# Side-chain swaps in a minibinder for a LytTR family regulator

The target was a LytTR family transcriptional regulator from the Terrabacteria group, possibly a single domain of it.

Target sequence: MNDIIILSKSGRFISVKTINGEYILSDPLYQVEQKLNPTWFVKISQSEIVNLKYVKKWSFEGGGTIKIELINGIKSYTSRRYTKAIREILKGGKPLK

Starting minibinder: SEVEIDVDKIIELLKKDPEKAKEVLREKIKEAKEQGMEEEGKMMAAFVALIAGNVEAALELLQ

Predicted starting complex, target first:
Amino acid sequence: MNDIIILSKSGRFISVKTINGEYILSDPLYQVEQKLNPTWFVKISQSEIVNLKYVKKWSFEGGGTIKIELINGIKSYTSRRYTKAIREILKGGKPLK
Amino acid sequence: SEVEIDVDKIIELLKKDPEKAKEVLREKIKEAKEQGMEEEGKMMAAFVALIAGNVEAALELLQ
């Protein structure tokens, strides 16, 4: 769980990038999401779930797009649509350890 | 856009001088607000504070 950096849906498969390597899962993204720690793992688009522990940089790209740079040179993007849901999670006051 | 938050640098500052770190993050929120992205800026700043383990700072930045 804690070694996962990002999960990305591509077609019928999920690419799971971890500190130790990359893996492919055939399960639907929503089923995999249910097994993840909701404190750290946040859905940032219809196809991607990010581990907040491994975010290195946030930047604004304009037009409501937010660029997220993760460790190991991994980059992903989220948008205004997903930020409201993320704000509600943060208001729950969950500490990161 | 040109508003950026470097998570590692801000986390370190939050540990050393939390009040200064909050000032820096509030300036980033102001920069985001000037681009019409205030809520996004608040969310990004609160995430950085939460990653550093400072729940109170995270909640304050969402105000």

All structures and effects on binding described here were predicted by computation, not measured.

## 1. K42R

K42R, in the binder's third helix, was expected to make no difference. The starting design could not be placed reliably on the target, and arginine, which kept lysine's charge, found no lasting contact. The starting sequence remained the working design.

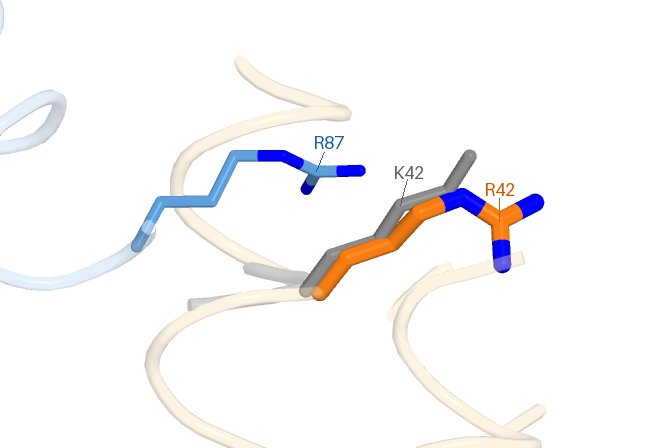
K42R near target R87, with the old side chain in gray, the new one in orange and target residues in blue. Only one of the repeated predictions is pictured each time, with dashes for its possible hydrogen bonds; only those that persist from model to model count as bonds in the text.

## 2. E2M

Swapping in E2M, in the binder's N-terminal loop, left predicted binding unchanged. With either an acidic or a hydrophobic residue there, the binder's placement was uncertain, and the swap was dropped.

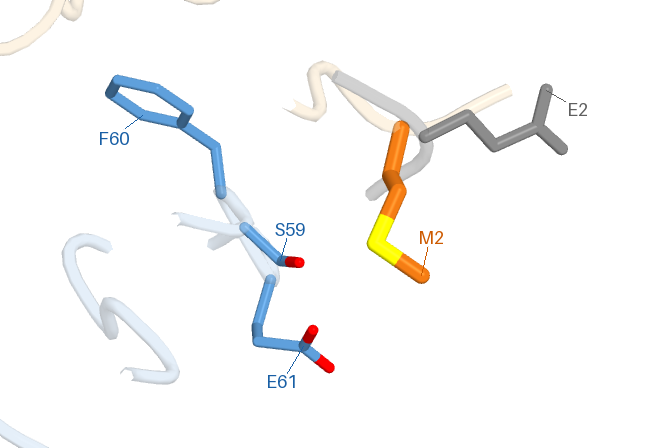
E2M with target S59, F60 and E61.

## 3. Q35M

Q35M, in the second helix, was expected to help. The binder now took up a defined position, with its methionine against target F60 and E61. A flexible, nonpolar side chain probably covered the phenylalanine ring better than an amide could. This variant became the working design.

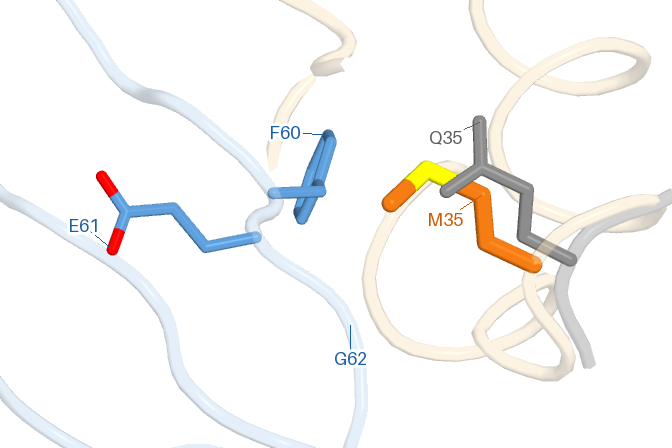
Q35M with target F60, E61 and G62.

## 4. A32Y/L50M

The pair A32Y/L50M, in the second and third helices, was expected to hurt badly. Binder A32 had grazed target F60, and binder L50 had rested against target L90 and L96, but the variant had no dependable docking position. Tyrosine may have been too large for an alanine's space, though neither swap was tested alone. Both were discarded.

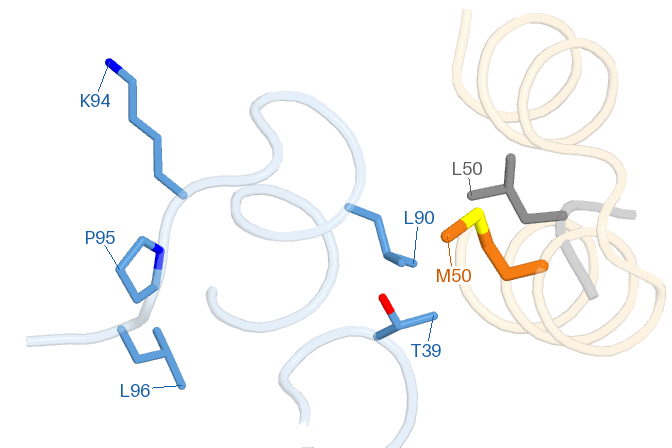
L50M with target residues including L90, K94 and L96.

## 5. V3T/D6W

V3T/D6W, both in the binder's strand, was predicted to hurt and was rejected. Binder V3 had formed a backbone hydrogen bond with target F60 and lain against its side chain, while binder D6 had brushed target K56. The variant's placement became uncertain. Either a hydroxyl beside the ring or tryptophan's bulk could have been responsible.

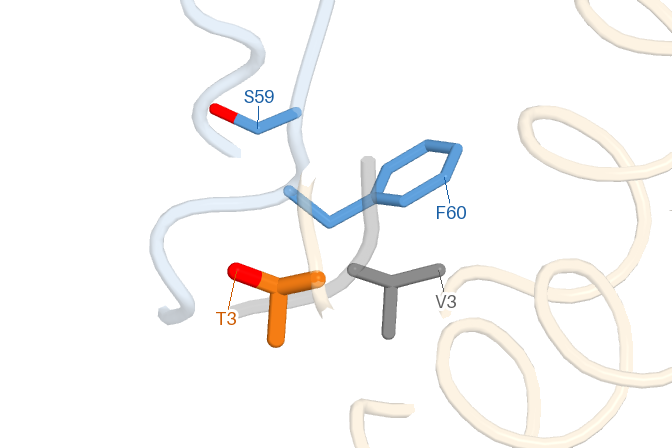
V3T with target S59 and F60.

## 6. E39A

A large loss of binding was expected from E39A, in the third helix. The glutamate had formed a salt bridge with target R87, which alanine could not replace, and the complex was no longer well defined. The charge pair appeared to help anchor the helix, and E39 was retained.

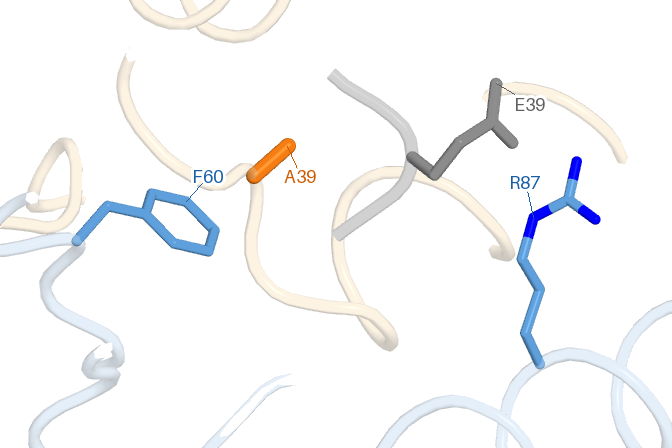
E39A laid onto the earlier design's pose, with target F60 and R87.

## 7. M44A

M44A, further along the third helix, was expected to help greatly. Methionine had touched target W58, F60 and I66; alanine kept the aromatic contacts and gave up I66. Binder M43 now reached target W58, and binder F47 met target V55 as binder V7 left it. Removing bulk probably let the helix settle more snugly against the target's strand. The working design now carried Q35M/M44A.

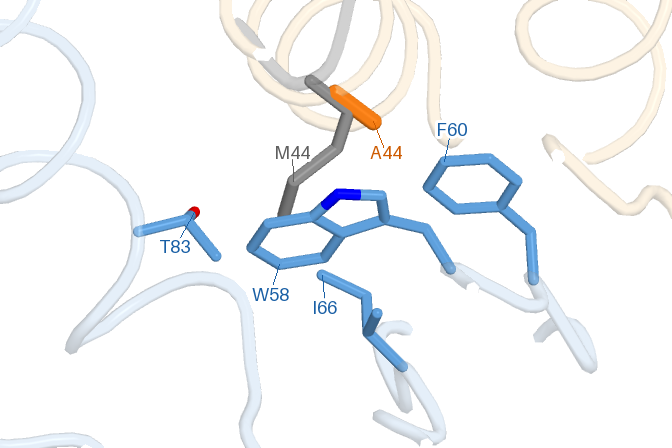
M44A with target W58, F60, I66 and T83.

## 8. E40M

E40M, also in the third helix, was expected to hurt. Glutamate had lain against target F60, I66 and R80 while forming a salt bridge with R80. Methionine kept the packing and extended it to target G64, S79 and T83, but lost the bridge. Binder M37 and M43 also slipped away from target I66 and R87, respectively. Broader contact apparently could not repay the missing charge, and the swap was rejected.

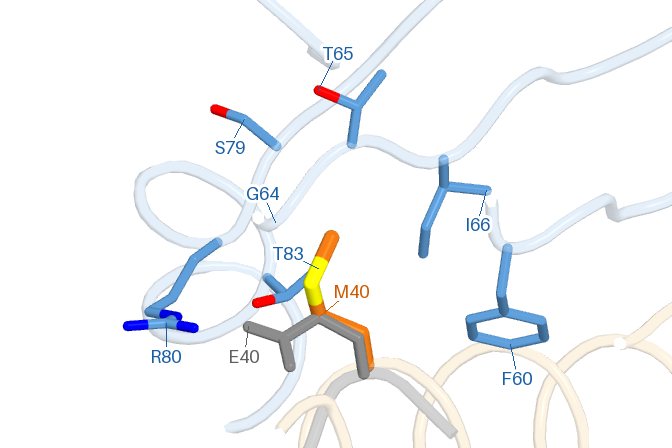
E40M with target residues including F60, I66, R80 and T83.

## 9. E2N/M35Q

No net change was predicted for E2N/M35Q, in the N-terminal loop and second helix. Asparagine replaced a like-charge approach to target E61 with a hydrogen bond, while the restored glutamine only skimmed target F60, E61 and G62. A gain at one site may have offset a loss at the other, or M35 may have mattered less once A44 was present. The working design kept E2 and M35.

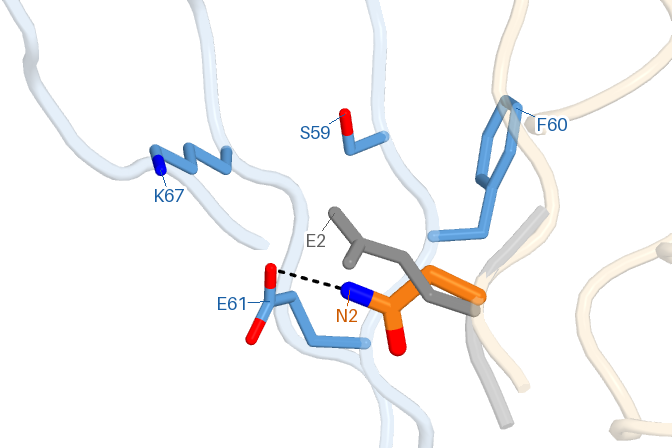
E2N with target S59, F60, E61 and K67.

## 10. E40Q/L62F

E40Q/L62F, in the third and fourth helices, was expected to hurt severely. Glutamine preserved glutamate's packing but not its salt bridge to target R80. Phenylalanine touched target R87 and L90, where leucine had touched L90 and K91. Binder M35 also lost target F60, and the backbone of binder G36 lost its hydrogen bond to R80. The missing charge was a plausible cause, as with E40M, but the swaps could not be separated. Neither was kept.

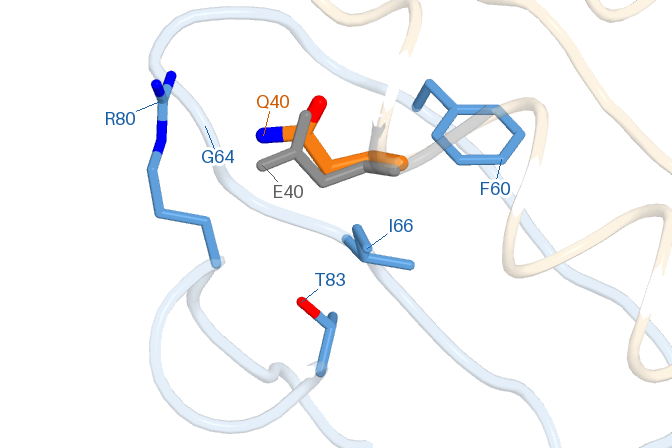
E40Q with target F60, G64, I66, R80 and T83.

## 11. F47V/I51Q

Together, F47V/I51Q in the third helix were expected to help. Valine kept phenylalanine's contacts with target L52 and W58, relinquishing V55, L90 and L96. Glutamine traded isoleucine's contact with target L96 for hydrogen bonds to the target backbone at L52, K53 and V55. Binder I5 gained target W58, and binder L50 gained target W40. The smaller residue may have made room for the amide to reach that backbone, but the credit belonged to the pair. Both joined the working design.

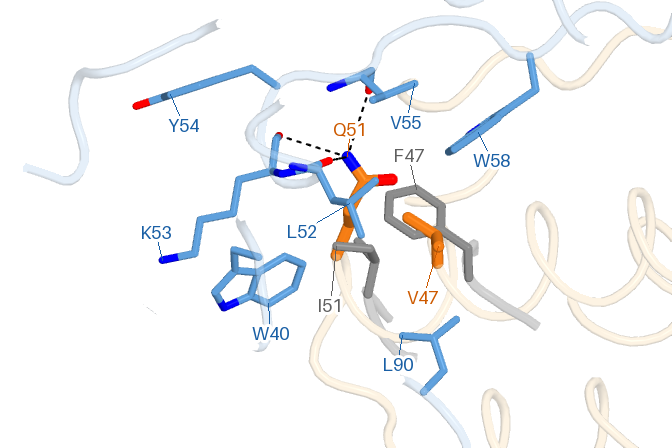
F47V/I51Q with target residues including W40, L52, K53, V55 and W58.

## 12. E39D

E39D was expected neither to help nor to hurt. The shorter acid still formed the salt bridge with target R87 and also nestled against it, although binder L62 lost its backbone hydrogen bond to that arginine. Set beside E39A, this suggested that charge mattered more than length here. The working design was unchanged.

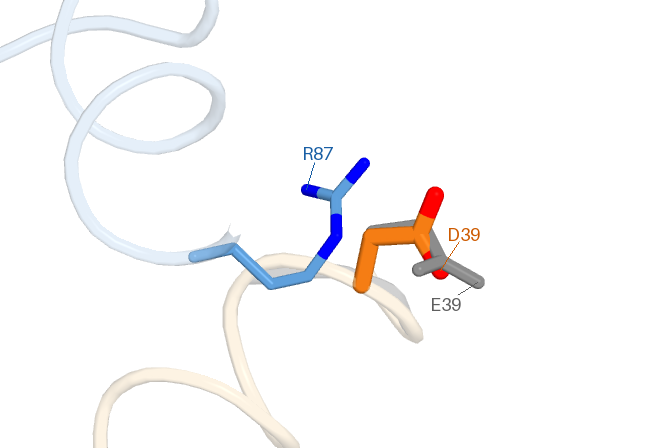
E39D with target R87.

## 13. E40R

Reversing the charge with E40R was predicted to hurt heavily. Glutamate had sat among target F60, I66, R80 and T83, paired with R80; with arginine, no reliable complex emerged. A larger, positive side chain would probably be both crowded and repelled there. The swap was discarded.

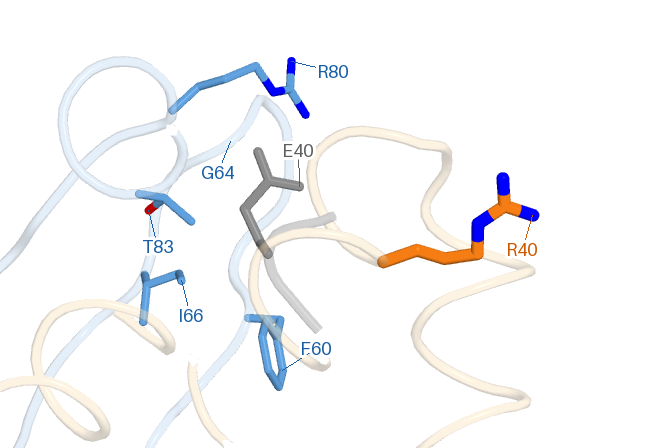
E40R laid onto the earlier design's pose, with target residues including F60, I66 and R80.

## 14. L59A

Predicted binding was indifferent to L59A, in the fourth helix. Neither leucine nor alanine held a persistent contact with the target, so trimming the side chain removed little from the interface. Leucine stayed.

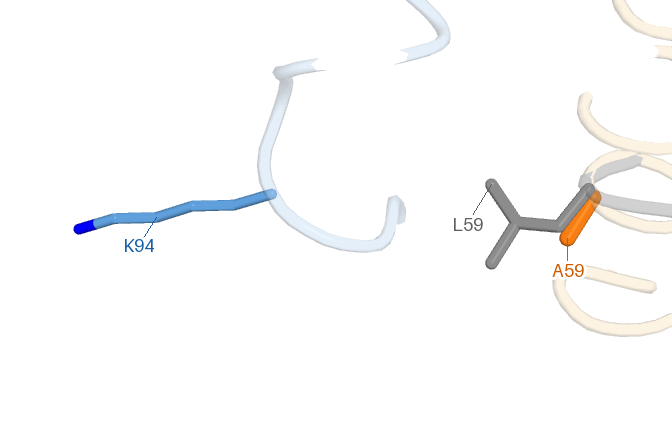
L59A with target K94.

## 15. L59M

L59M, at the same site, was also expected to be neutral. Methionine reached just far enough to graze target L90, apparently too lightly to matter, and was not adopted.

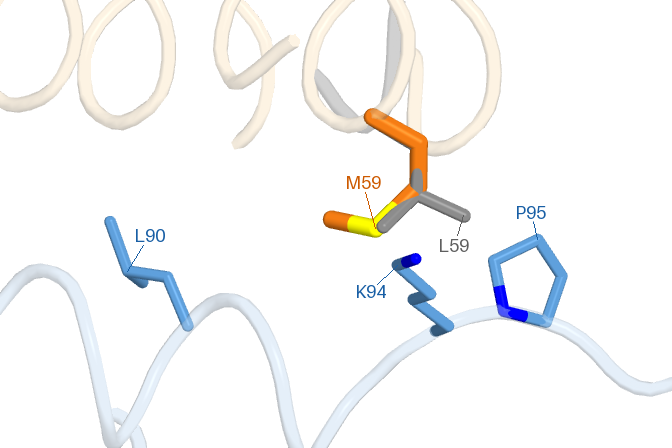
L59M with target L90, K94 and P95.

## 16. M37T/E39L

M37T/E39L, in the loop before the third helix and in the helix itself, was expected to hurt a great deal. Binder M37 had stretched across target F60, G62, G64 and T65, and binder E39 had paired with target R87. The variant could not be docked with any certainty. Losing the acid might have sufficed, judging from E39A, so the cost of the shorter threonine remained unknown. Both swaps were dropped.

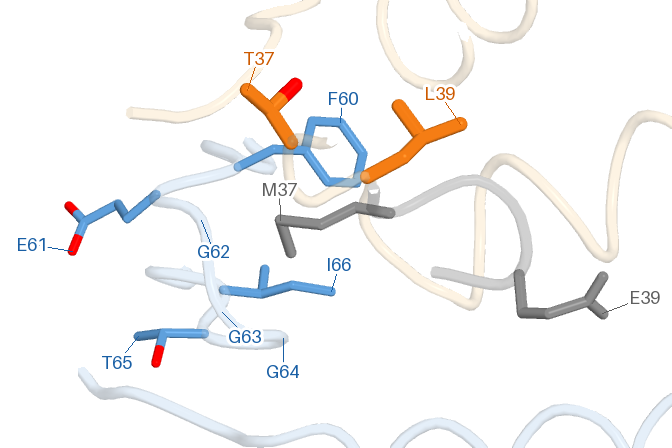
M37T/E39L laid onto the earlier design's pose, with target residues including F60, G62, G64 and T65.

## 17. L62W

L62W, in the fourth helix, was expected to hurt. Leucine had fitted against target R87, L90 and K91, with a backbone hydrogen bond to R87. Tryptophan lost that bond and, like phenylalanine earlier, the K91 contact. Binder I5 and M43 also parted from target W58 and R87, respectively, suggesting that the large ring nudged the binder out of position. Leucine was retained.

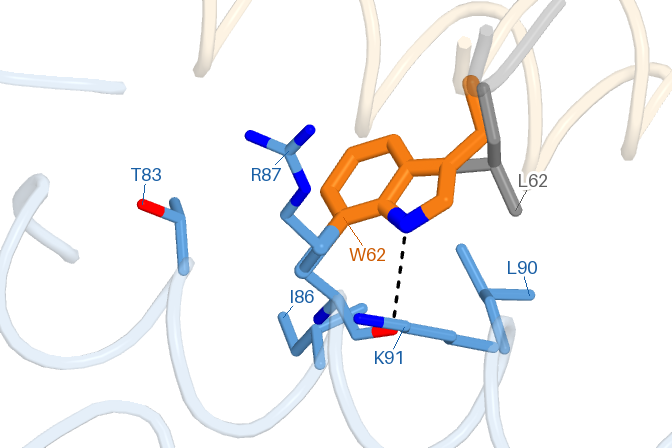
L62W with target T83, I86, R87, L90 and K91.

## 18. D8E

D8E, in the first helix, was predicted to have no appreciable effect. Aspartate had touched target K56 and formed a salt bridge with it, whereas glutamate made no stable contact. The contacts alone did not explain why that loss cost so little. The working design kept D8.

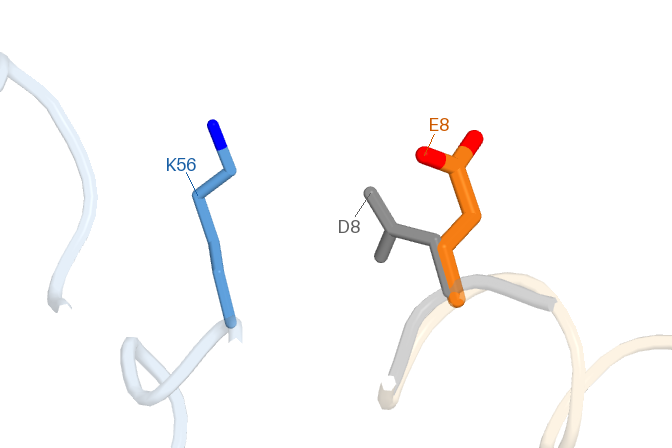
D8E with target K56.

## 19. E40D

Shortening the acid with E40D was expected to hurt sharply. Glutamate's contacts with target F60, I66, R80 and T83 gave way to an ill-defined complex, even though the charge was conserved. The extra methylene was probably needed to span the hydrophobic surface and reach R80. The swap was rejected.

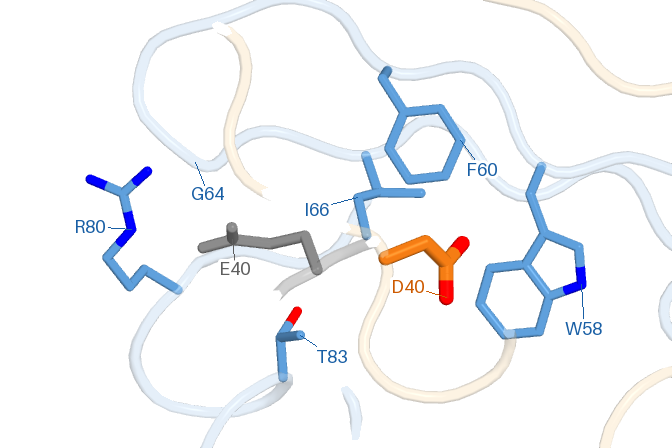
E40D laid onto the earlier design's pose, with target residues including F60, I66, R80 and T83.

## The resulting design

The best design carried Q35M/M44A/F47V/I51Q. It had a confidently modelled interface and was expected to bind far better than the starting sequence.

Final minibinder: SEVEIDVDKIIELLKKDPEKAKEVLREKIKEAKEMGMEEEGKMAAAVVALQAGNVEAALELLQ

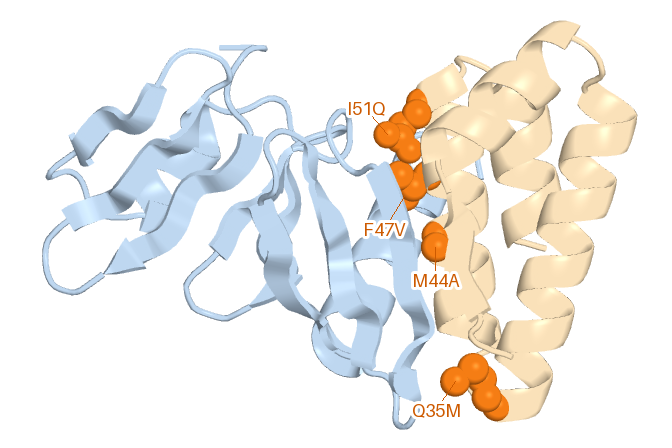
The whole final complex, with the target in pale blue, the binder in pale orange and side chains that differ from the start as orange spheres.

## What the predictions favored against this target

The modelled interface centered on target W58 and F60. Binder V3, I5 and V7 paired their backbones with the target strand at F60, W58 and K56, while binder V3, I5, M35, M37, M43, A44 and V47 covered the aromatic side chains. The predictions favored nonpolar residues here, but small ones in places: alanine at binder position 44, and valine at 47 together with a glutamine at 51 that bonded to the target backbone.

Target R80 and R87 called for acidic partners. Binder position 40 favored glutamate specifically, probably for both charge and reach, whereas position 39 accepted glutamate or aspartate. Leucine at binder position 62 suited the target helix around R87, L90 and K91. Binder positions 8 and 59 tolerated the swaps tried.

The predictions argued against removing the charge at binder position 39 or 40, shortening or reversing it at 40, restoring methionine's bulk at 44, and placing a large aromatic ring at 62.